The target, a WYL domain-containing protein from Malonomonas rubra (possibly just one domain of it): MNFTELISQAGRQRRTVRLTFRGKVDEQQVESAELEPYNTREFGGKVSLFCLDVERCVCLNVDLASIIDAEITNHSFKPRFPVAF

The starting antibody Fv: VH: EVQLVQSGAEVKEPGSSVKVSCKASGGTFRSLVISWVRQAPGQGLEWMGVILVMFDAKNYAQKFQGRVTITADESTTTVYMELSSLRSDDTALYYCARNVYDGDSAPRHNIYLDPWGQGTLVTVSS VL: AIRMTQSPSSLSASVGDRVTITCRASQSVSSSLNWYQQKPGKAPKVLIYGASKLQSGVPSRFSGSGSGTDFTLTISRLQPEDFATYYCQQTSRYPPSFGGGTKVEIK

The two are predicted to dock like this:
């Protein structure tokens, strides 16, 4: 499943996304977060999403390949970084 | 080493507001993520909200939404928590604490609190 | 919100005893579970984070185990300075929530 288009749409619309994704160390662990999406970056064939977790107030780089599910929420955000999709 | 030092105890009337300060030292202030936790007499710990200083990003527990405001002042390296419309069941020890993000854990989102401020007793008189 | 239930609410034990405190989550928190110690008149202090990782400066007699919904804090040889109340905290889902505490009294 390719979530890049959905996440880019959310960023352009200034809408948060609810992501469900596999854990970085233990891929059996499932994580969920509501995120402000800002940009993606490709390095060595691996694409990461730079985002802010709005509940935990922490910046994350999420591997797009780890994403299991994504939903655009009905929550808006005021960008803190340039949104560049 | 980060240290958090809070303002002194306060006695307040019902219906008023209190603003507790939490001065940080020993680290990079803008990178701090500070939670507020309270402990009523004979009760456990209750999370109130959090701020990421750099981006003024905030999240409040639903119970306190509309009554709590968390702010930061970079010039004094101080975080504030203001609780309005005080009532007797707001009598508690109020703590600030630094969120530590454990990025090496599974799951990636584990966060713990270290260090804590010394606590500020707020008494709402009847 | 995820409810955290600690057992027992209090216990009395002798110096040198092995003490076990449990924490149960109303739904899975994976390994996003921390343990804090609070002595009378003091702020809480983190002992264990991520279910089983020992914080720097915490004695090795403290250990944590569990994943999902059931978690245990163990003190292998209780010391007089371990008289305190212990709290678990989940951070898997926000708002984070604490267990009700376990008061450990030294006989």
């Amino acid at each position: 499943m390719n979530f890049t288009e959905l996440i880019s749409q959310a960023g352009r619309q200034r809408r948060t996304v609810r992501l469900t994704f596999r854990g970085k160390v233990d891929e059996q662990q499932v994580e969920s977060a509501e995120l402000e999406p800002y940009n993606t970056r490709e390095f060595g064939g691996k694409v990461s999403l730079f985002c802010l977790d709005v509940e935990r107030c922490v910046c994350l780089n999420v591997d797009l390949a780890s994403i299991i599910d994504a939903e655009i929420t009905n929550h808006s955000f005021k960008p803190r970084f340039p949104v560049a999709f | 080493e980060v240290q958090l030092v809070q303002s002194g105890a306060e006695v307040k009337e019902p219906g008023s507001s209190v603003k507790v300060s939490c001065k940080a030292s020993g680290g990079t202030f803008r990178s701090l993520v500070i939670s507020w936790v309270r402990q009523a007499p004979g009760q456990g710990l209750e999370w109130m909200g959090v701020i990421l200083v750099m981006f003024d990003a905030k999240n409040y527990a639903q119970k306190f939404q509309g009554r709590v405001t968390i702010t930061a002042d970079e010039s004094t390296t101080t975080v504030y928590m203001e609780l309005s419309s005080l009532r007797s069941d707001d009598t508690a020890l109020y703590y600030c604490a630094r969120n530590v993000y454990d990025g090496d854990s599974a799951p990636r989102h584990n966060i713990y609190l270290d260090p804590w401020g010394q606590g500020t007793l707020v008494t709402v008189s009847s | 919100a995820i409810r955290m239930t600690q057992s027992p609410s209090s216990l009395s034990a002798s110096v040198g005893d092995r003490v076990t405190i449990t924490c149960r989550a109303s739904q899975s928190v994976s390994s996003s579970l921390n343990w804090y110690q609070q002595k009378p008149g003091k702020a809480p202090k983190v002992l264990i984070y991520g279910a089983s990782k020992l914080q720097s400066g915490v004695p090795s007699r403290f250990s944590g185990s569990g994943s999902g919904t059931d978690f245990t804090l163990t003190i292998s040889r209780l010391q007089p300075e371990d008289f305190a109340t212990y709290y678990c905290q989940q951070t898997s889902r926000y708002p984070p929530s604490f267990g009700g505490g376990t008061k450990v009294e030294i006989k």

The site lay mostly on the target's strands and loops. The binder's CDR-H2 sat against C57, C59, R80 and F81, CDR-H3 covered F21, E31, V58 and L60, and heavy and light chains met around E55 and R56. Below, H: and L: mark those binder chains, each numbered sequentially, and residues without a prefix belong to the target. All structures and binding effects here were computed, not observed.

The first variant combined F to Y at position H:55 with R to K at H:108. The phenylalanine had rested against C59, R80 and F81, while the arginine only grazed G23, K24 and E31. What the pair did, basically, was cut predicted binding sharply. No reliable pose emerged. The added hydroxyl may have fitted poorly, though either replacement could have been responsible.

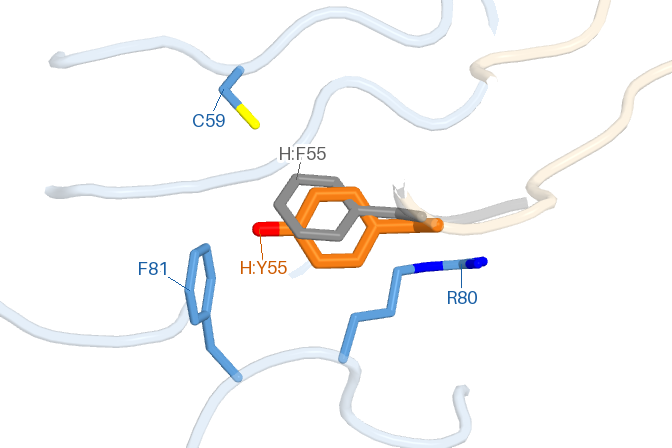
F to Y at H:55, overlaid on the earlier pose near C59, R80 and F81, with the old side chain gray, the new one orange and target residues blue. These views use one predicted model apiece and draw its polar contacts as dashes; only those that persist from model to model count as bonds in the text.

Next came V to D at H:33, N to M at H:59, H to Y at H:109 and S to N at L:30. H:N59 had hydrogen-bonded to the E55 backbone, H:H109 had touched F21, E31, R56 and L60, and the others made little contact. According to the prediction, the binder became far worse at holding the target. It docked differently, with H:D33 paired with R41 and H:Y109 against F50 and C59 through N61. These new contacts apparently did not make up for the original arrangement.

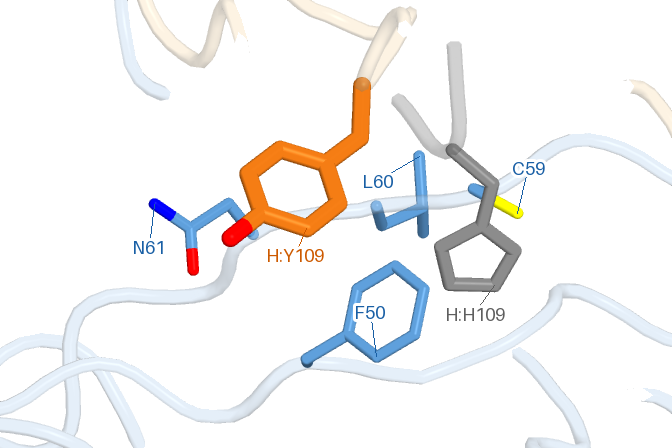
H to Y at H:109 near F50, C59, L60 and N61, with the old binder overlaid on the new pose.

F to W at H:55 was tried alone, again changing the ring beside C59, R80 and F81. Predicted affinity fell steeply, and the model could not place the binder with confidence. Tryptophan was probably too bulky for this spot.

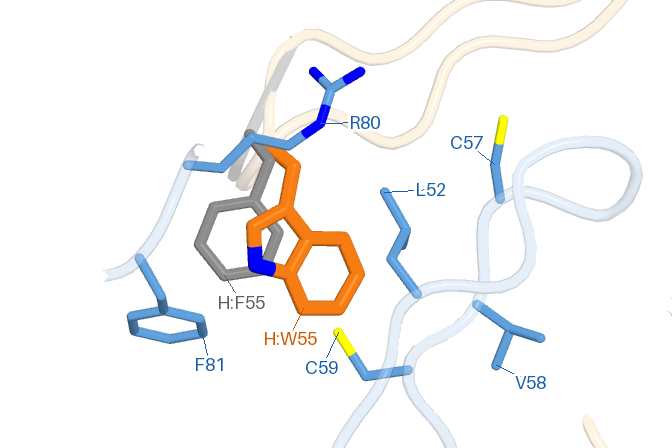
F to W at H:55, overlaid on the earlier pose near C59, R80 and F81.

Another variant carried V to P at H:33, F to L at H:55, I to E at H:111 and S to Y at L:30. Besides the phenylalanine's contacts, H:I111 had leaned on R56, H:V33 had brushed R56 and C57, and L:S30 had brushed Q29 and V30. This variant was predicted to bind better than the start and became the running best. H:E111 formed a salt bridge with R56, and L:Y30 settled against Q29 and V30. H:L55 touched L52, R80 and F81 and kept the backbone hydrogen bond to R80, while H:P33 only skimmed V58. Charge pairing and better packing were plausible contributors, but no single replacement could be credited.

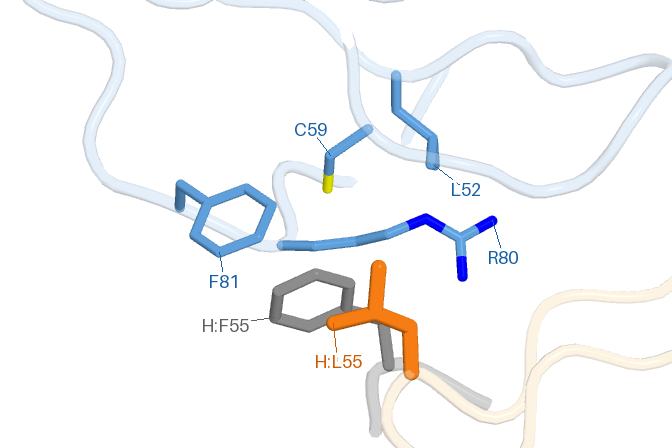
F to L at H:55 beside L52, C59, R80 and F81.

On that background came L to D at H:55, K to V at H:58, N to H at H:59 and Y to R at L:94. The leucine had contacted L52, R80 and F81, the lysine had grazed V54 and C57, the asparagine had held E55, and the tyrosine had lain against E55 and R56. Together they greatly reduced modelled binding. The pose shifted, bringing H:D55 to R14 and both H:H59 and L:R94 to R80. Putting charges where leucine and tyrosine had packed may have dislodged the binder.

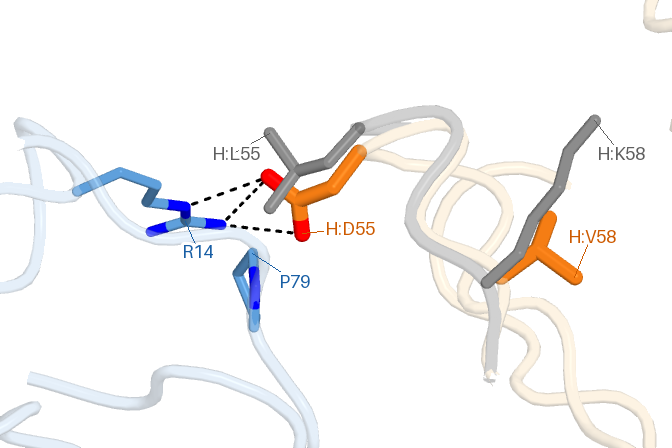
L to D at H:55 and K to V at H:58 near R14 and P79, with the old binder overlaid on the new pose.

The following set was P to Q at H:33, N to F at H:59, P to K at H:107 and Y to S at L:30. The old residues had met, respectively, V58 (lightly), E55, F21 through G23 plus E31, and Q29 and V30. The prediction made this binder much worse at holding the target, with no dependable pose. Losing the asparagine's hydrogen bond, the prolines' rigidity or the tyrosine's surface could each have mattered.

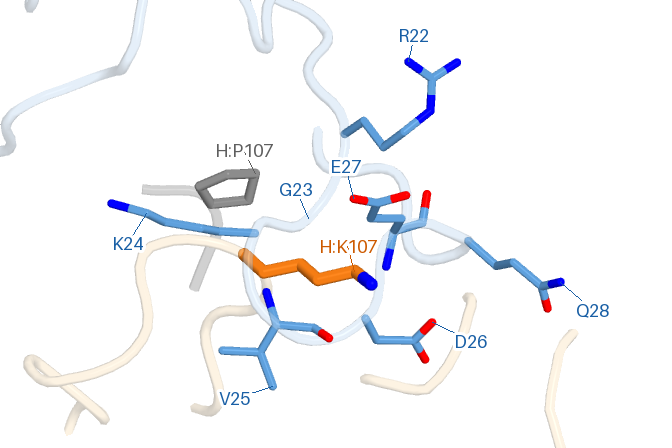
P to K at H:107, overlaid on the earlier pose near R22 through Q28.

R to Y at H:108 changed an arginine that, in the running best, paired with D53 and touched L60, but also sat near the positive R56. Predicted affinity held about steady, and the replacement was not kept. Tyrosine hydrogen-bonded to D53 and lay against F21, R56 and L60. Extra packing and relief from repulsion may have offset the lost salt bridge.

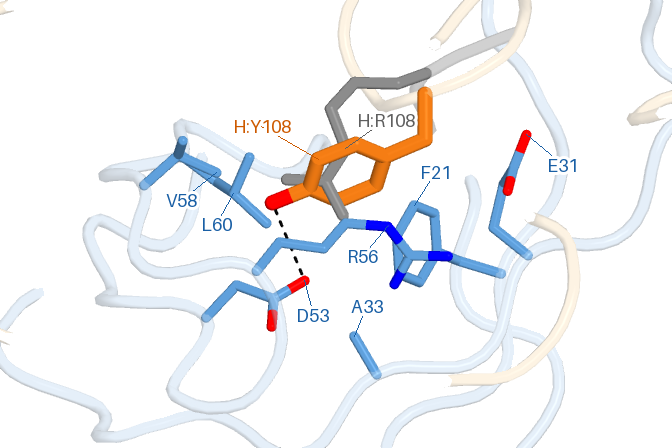
R to Y at H:108 among F21, E31, D53, R56 and L60.

A to L at H:57 came with S to V at L:92. The alanine had touched C57, and the serine's backbone had hydrogen-bonded to R56. The variant was predicted to bind much like the running best, which stayed. H:L57 still touched C57, and L:V92 made a backbone bond with S32 instead, which looked like an even trade.

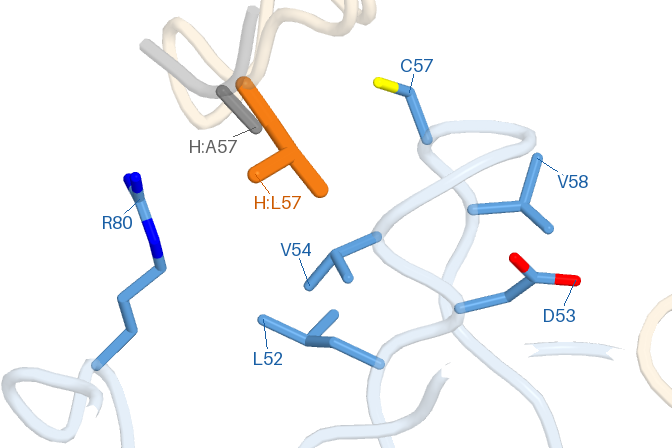
A to L at H:57 near L52, V54, C57 and R80.

Y to F at H:101 and Y to F at L:94 each removed a hydroxyl. H:Y101 had bonded to the R56 backbone and rested on R56 and V58, while L:Y94 had covered E55 and R56. What this did was reduce predicted binding. The rings kept V58 and E55, respectively, but both lost R56, and the backbone bond from H:D104 to N61 disappeared. A looser grip around R56 was a possible cause.

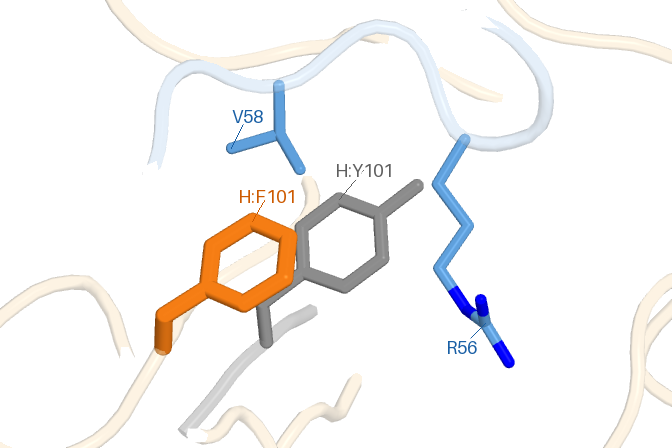
Y to F at H:101 beside R56 and V58.

Then came D to K at H:56, K to R at H:58, N to D at H:59 and P to L at H:107. The first two had been marginal, near R80 and near V54 and C57, whereas H:N59 held E55 and H:P107 fitted against F21 through G23. The binder's predicted hold became far weaker, and its placement was uncertain. Aspartate cannot ordinarily donate a hydrogen bond as asparagine does, and might have repelled E55, though it was only one suspect.

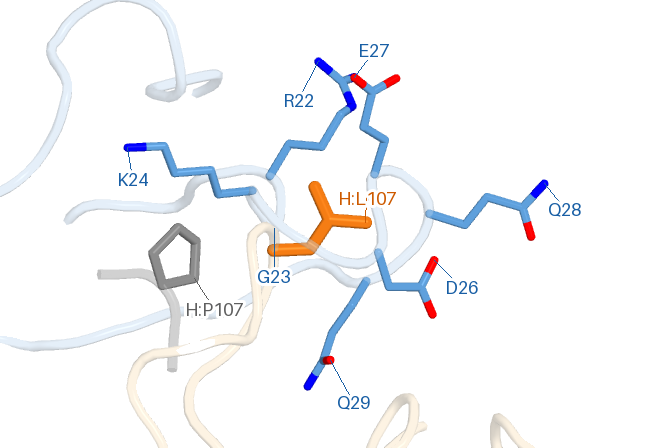
P to L at H:107, overlaid on the earlier pose near R22, G23, K24 and D26 through Q29.

V to D at H:50, L to I at H:55, S to L at H:105 and A to M at H:106 arrived together. H:V50 had touched C57, H:L55 the patch around F81, and H:S105 barely reached N61. H:A106 had nestled against F21 and L60, its backbone bonded to N61. Computed affinity dropped heavily, without a trustworthy pose. A charge against C57 or crowding at H:106 could have explained it.

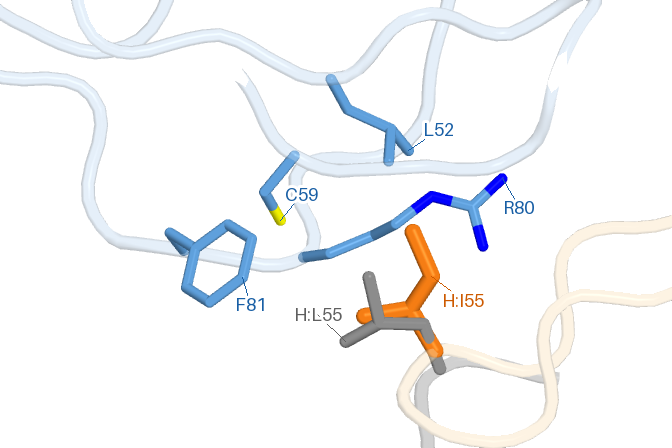
L to I at H:55, overlaid on the earlier pose near L52, C59, R80 and F81.

Y to F at H:101 was then tried alone, removing the hydroxyl that bonded to the R56 backbone. According to the prediction, this variant bound better than the running best, and it took over. The ring stayed against both R56 and V58, and L:S31 gained a hydrogen bond to Q29. Packing evidently mattered more here than the hydroxyl. The result also implicated the L:94 replacement, alone or in combination, in the earlier pair's decline.

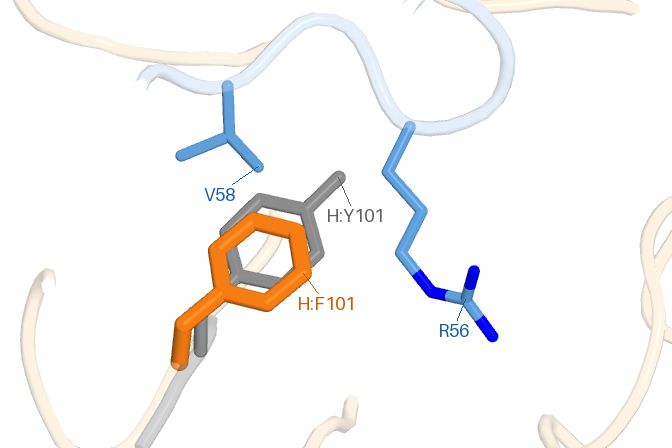
Y to F at H:101 with R56 and V58.

The next variant had K to R at L:53 and S to F at L:92. The lysine had no stable contact, and the serine bonded to R56 through its backbone. The pair boosted predicted binding and was carried forward. L:F92 kept that bond and spread across V30, E31 and S32, while L:S31 switched its bonding from Q29 to Q28. L:R53 still made no lasting contact, so the ring, reaching surface that serine and valine had not covered, was the likelier contributor, although it was not tested alone.

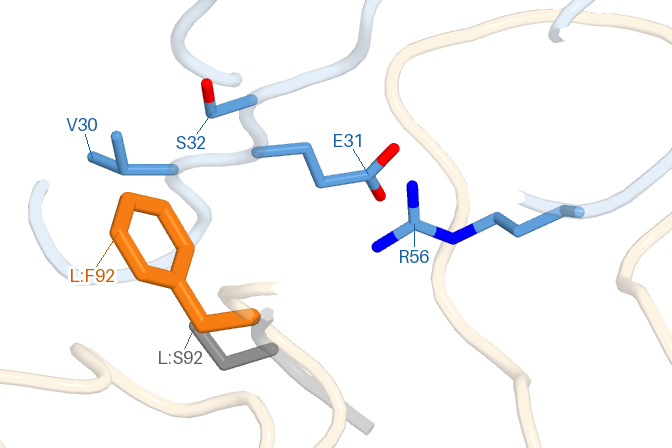
S to F at L:92 beside V30, E31, S32 and R56.

L to F at H:52, K to Q at H:58, N to E at H:59 and R to Y at H:108 followed. The leucine had touched C57, the lysine had grazed V54 and C57, and the asparagine had held E55. The arginine by now paired with both E31 and D53. The prediction left the binder far worse at holding the target, with no convincing pose. Since H:Y108 had been tolerated on an earlier background, glutamate beside E55 or a ring crowding C57 seemed likelier causes.

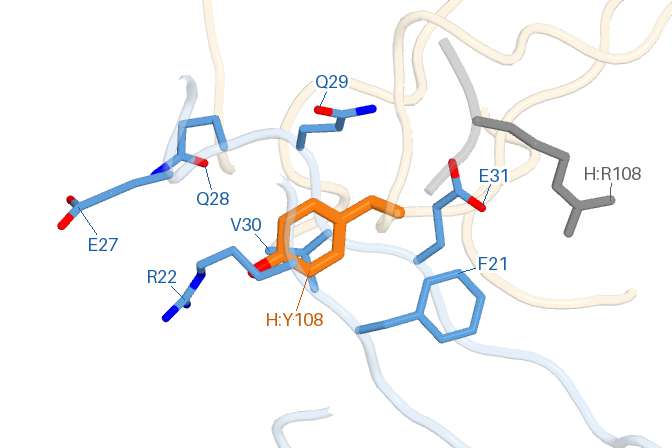
R to Y at H:108, overlaid on the earlier pose near F21, R22 and E27 through E31.

F to Q at H:101 and P to I at H:107 replaced the ring on R56 and V58 and the proline against F21 through G23, Q29 and S66. Predicted affinity fell. H:Q101 scarcely reached V58, H:I107 moved to K24, and H:A106 lost F21 and L60. The CDR-H3 loop seemed to sit less snugly, through either change or both.

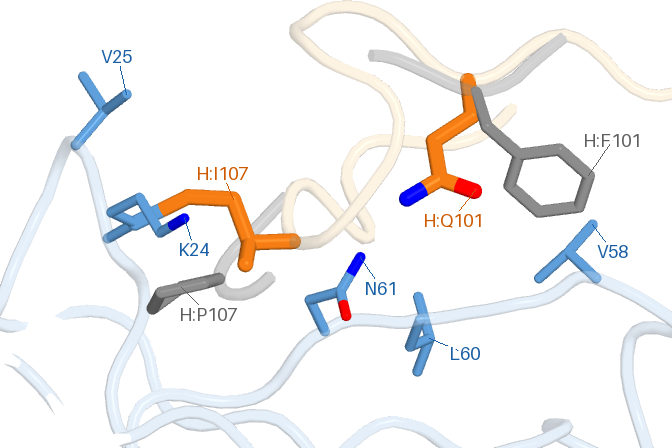
P to I at H:107 and F to Q at H:101 near K24, V25, V58, L60 and N61, with the old binder overlaid on the new pose.

L to T at H:52 changed a side chain resting on C57. The variant was predicted to bind about as well as the running best and was not adopted. Threonine kept the contact and added a hydrogen bond to the C57 backbone, perhaps compensating for its smaller nonpolar surface.

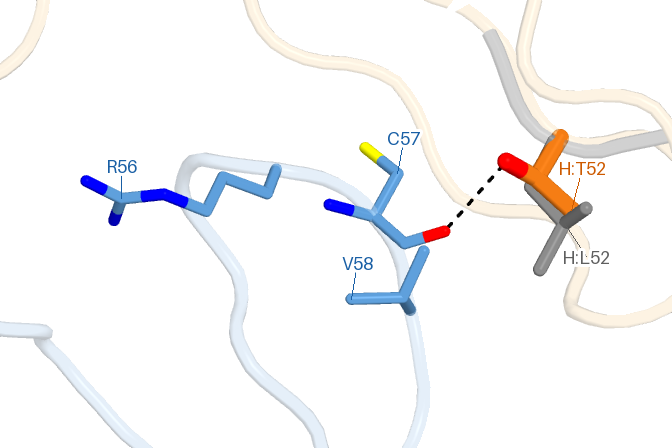
L to T at H:52 beside R56, C57 and V58.

Y to V at L:30 swapped the ring lying on Q28 and V30. What it did was reduce predicted binding drastically. Valine hardly reached either residue, and the bonds from L:S31 to Q28 and from H:R108 to Q29 vanished. The tyrosine's reach probably helped hold this stretch of target in place.

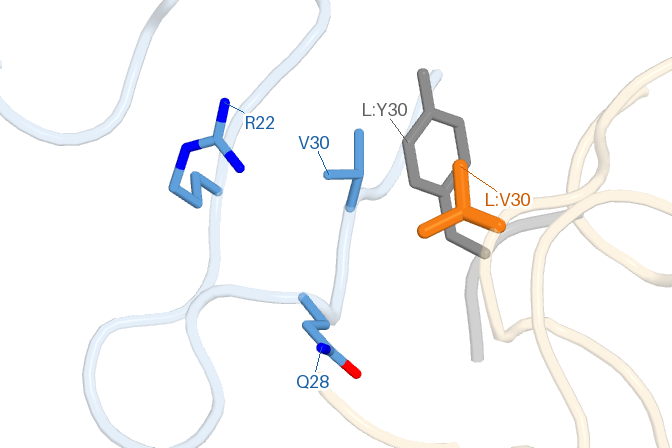
Y to V at L:30 near R22, Q28 and V30.

V to W at H:50 enlarged another residue touching C57. According to the prediction, the binder became much worse at holding the target. Tryptophan contacted E55, R56 and C57 and bonded to the E55 backbone, but H:L55 lost L52 and F81, and H:A106 lost L60. The big ring likely wedged neighboring contacts apart.

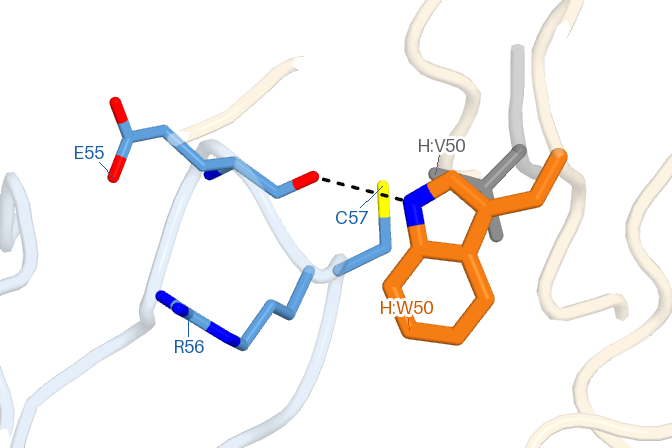
V to W at H:50 beside E55, R56 and C57.

The overall best carried H:P33, H:L55, H:F101, H:E111, L:Y30, L:R53 and L:F92. It was predicted to bind far better than the start, with a confidently modelled interface.

Its sequence: VH: EVQLVQSGAEVKEPGSSVKVSCKASGGTFRSLPISWVRQAPGQGLEWMGVILVMLDAKNYAQKFQGRVTITADESTTTVYMELSSLRSDDTALYYCARNVFDGDSAPRHNEYLDPWGQGTLVTVSS VL: AIRMTQSPSSLSASVGDRVTITCRASQSVYSSLNWYQQKPGKAPKVLIYGASRLQSGVPSRFSGSGSGTDFTLTISRLQPEDFATYYCQQTFRYPPSFGGGTKVEIK

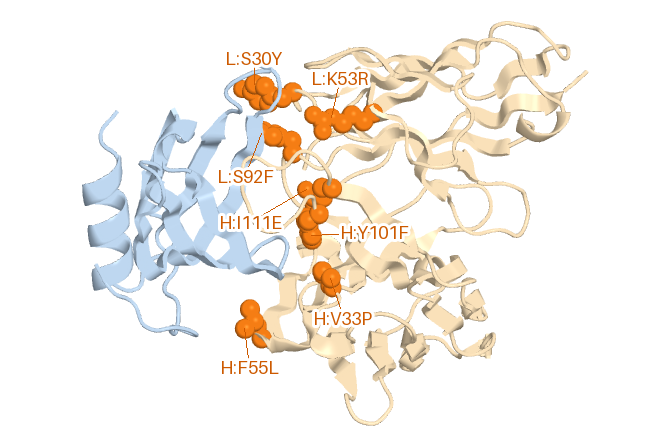
The final complex, with the target pale blue, the binder pale orange and side chains that differ from the start as orange spheres.

The predictions favored surrounding the target's R56 with an acid at H:111, phenylalanine at H:101 and tyrosine at L:94. They also favored aromatic rings at L:30 and L:92, covering Q28 and V30 through S32. Around C57 and F81, moderate nonpolar side chains fitted: valine at H:50 and leucine at H:55. H:A106 and H:P107 seated CDR-H3 against F21, and H:N59 held the E55 backbone. Every variant that changed one of those three fared worse, though always alongside other replacements. H:52, H:57 and H:108 allowed some latitude. The clearest things to avoid were tryptophan at H:50 or H:55 and shrinking L:Y30 to valine. In these predictions, an added contact was worth little if it cost the fit of its neighbors.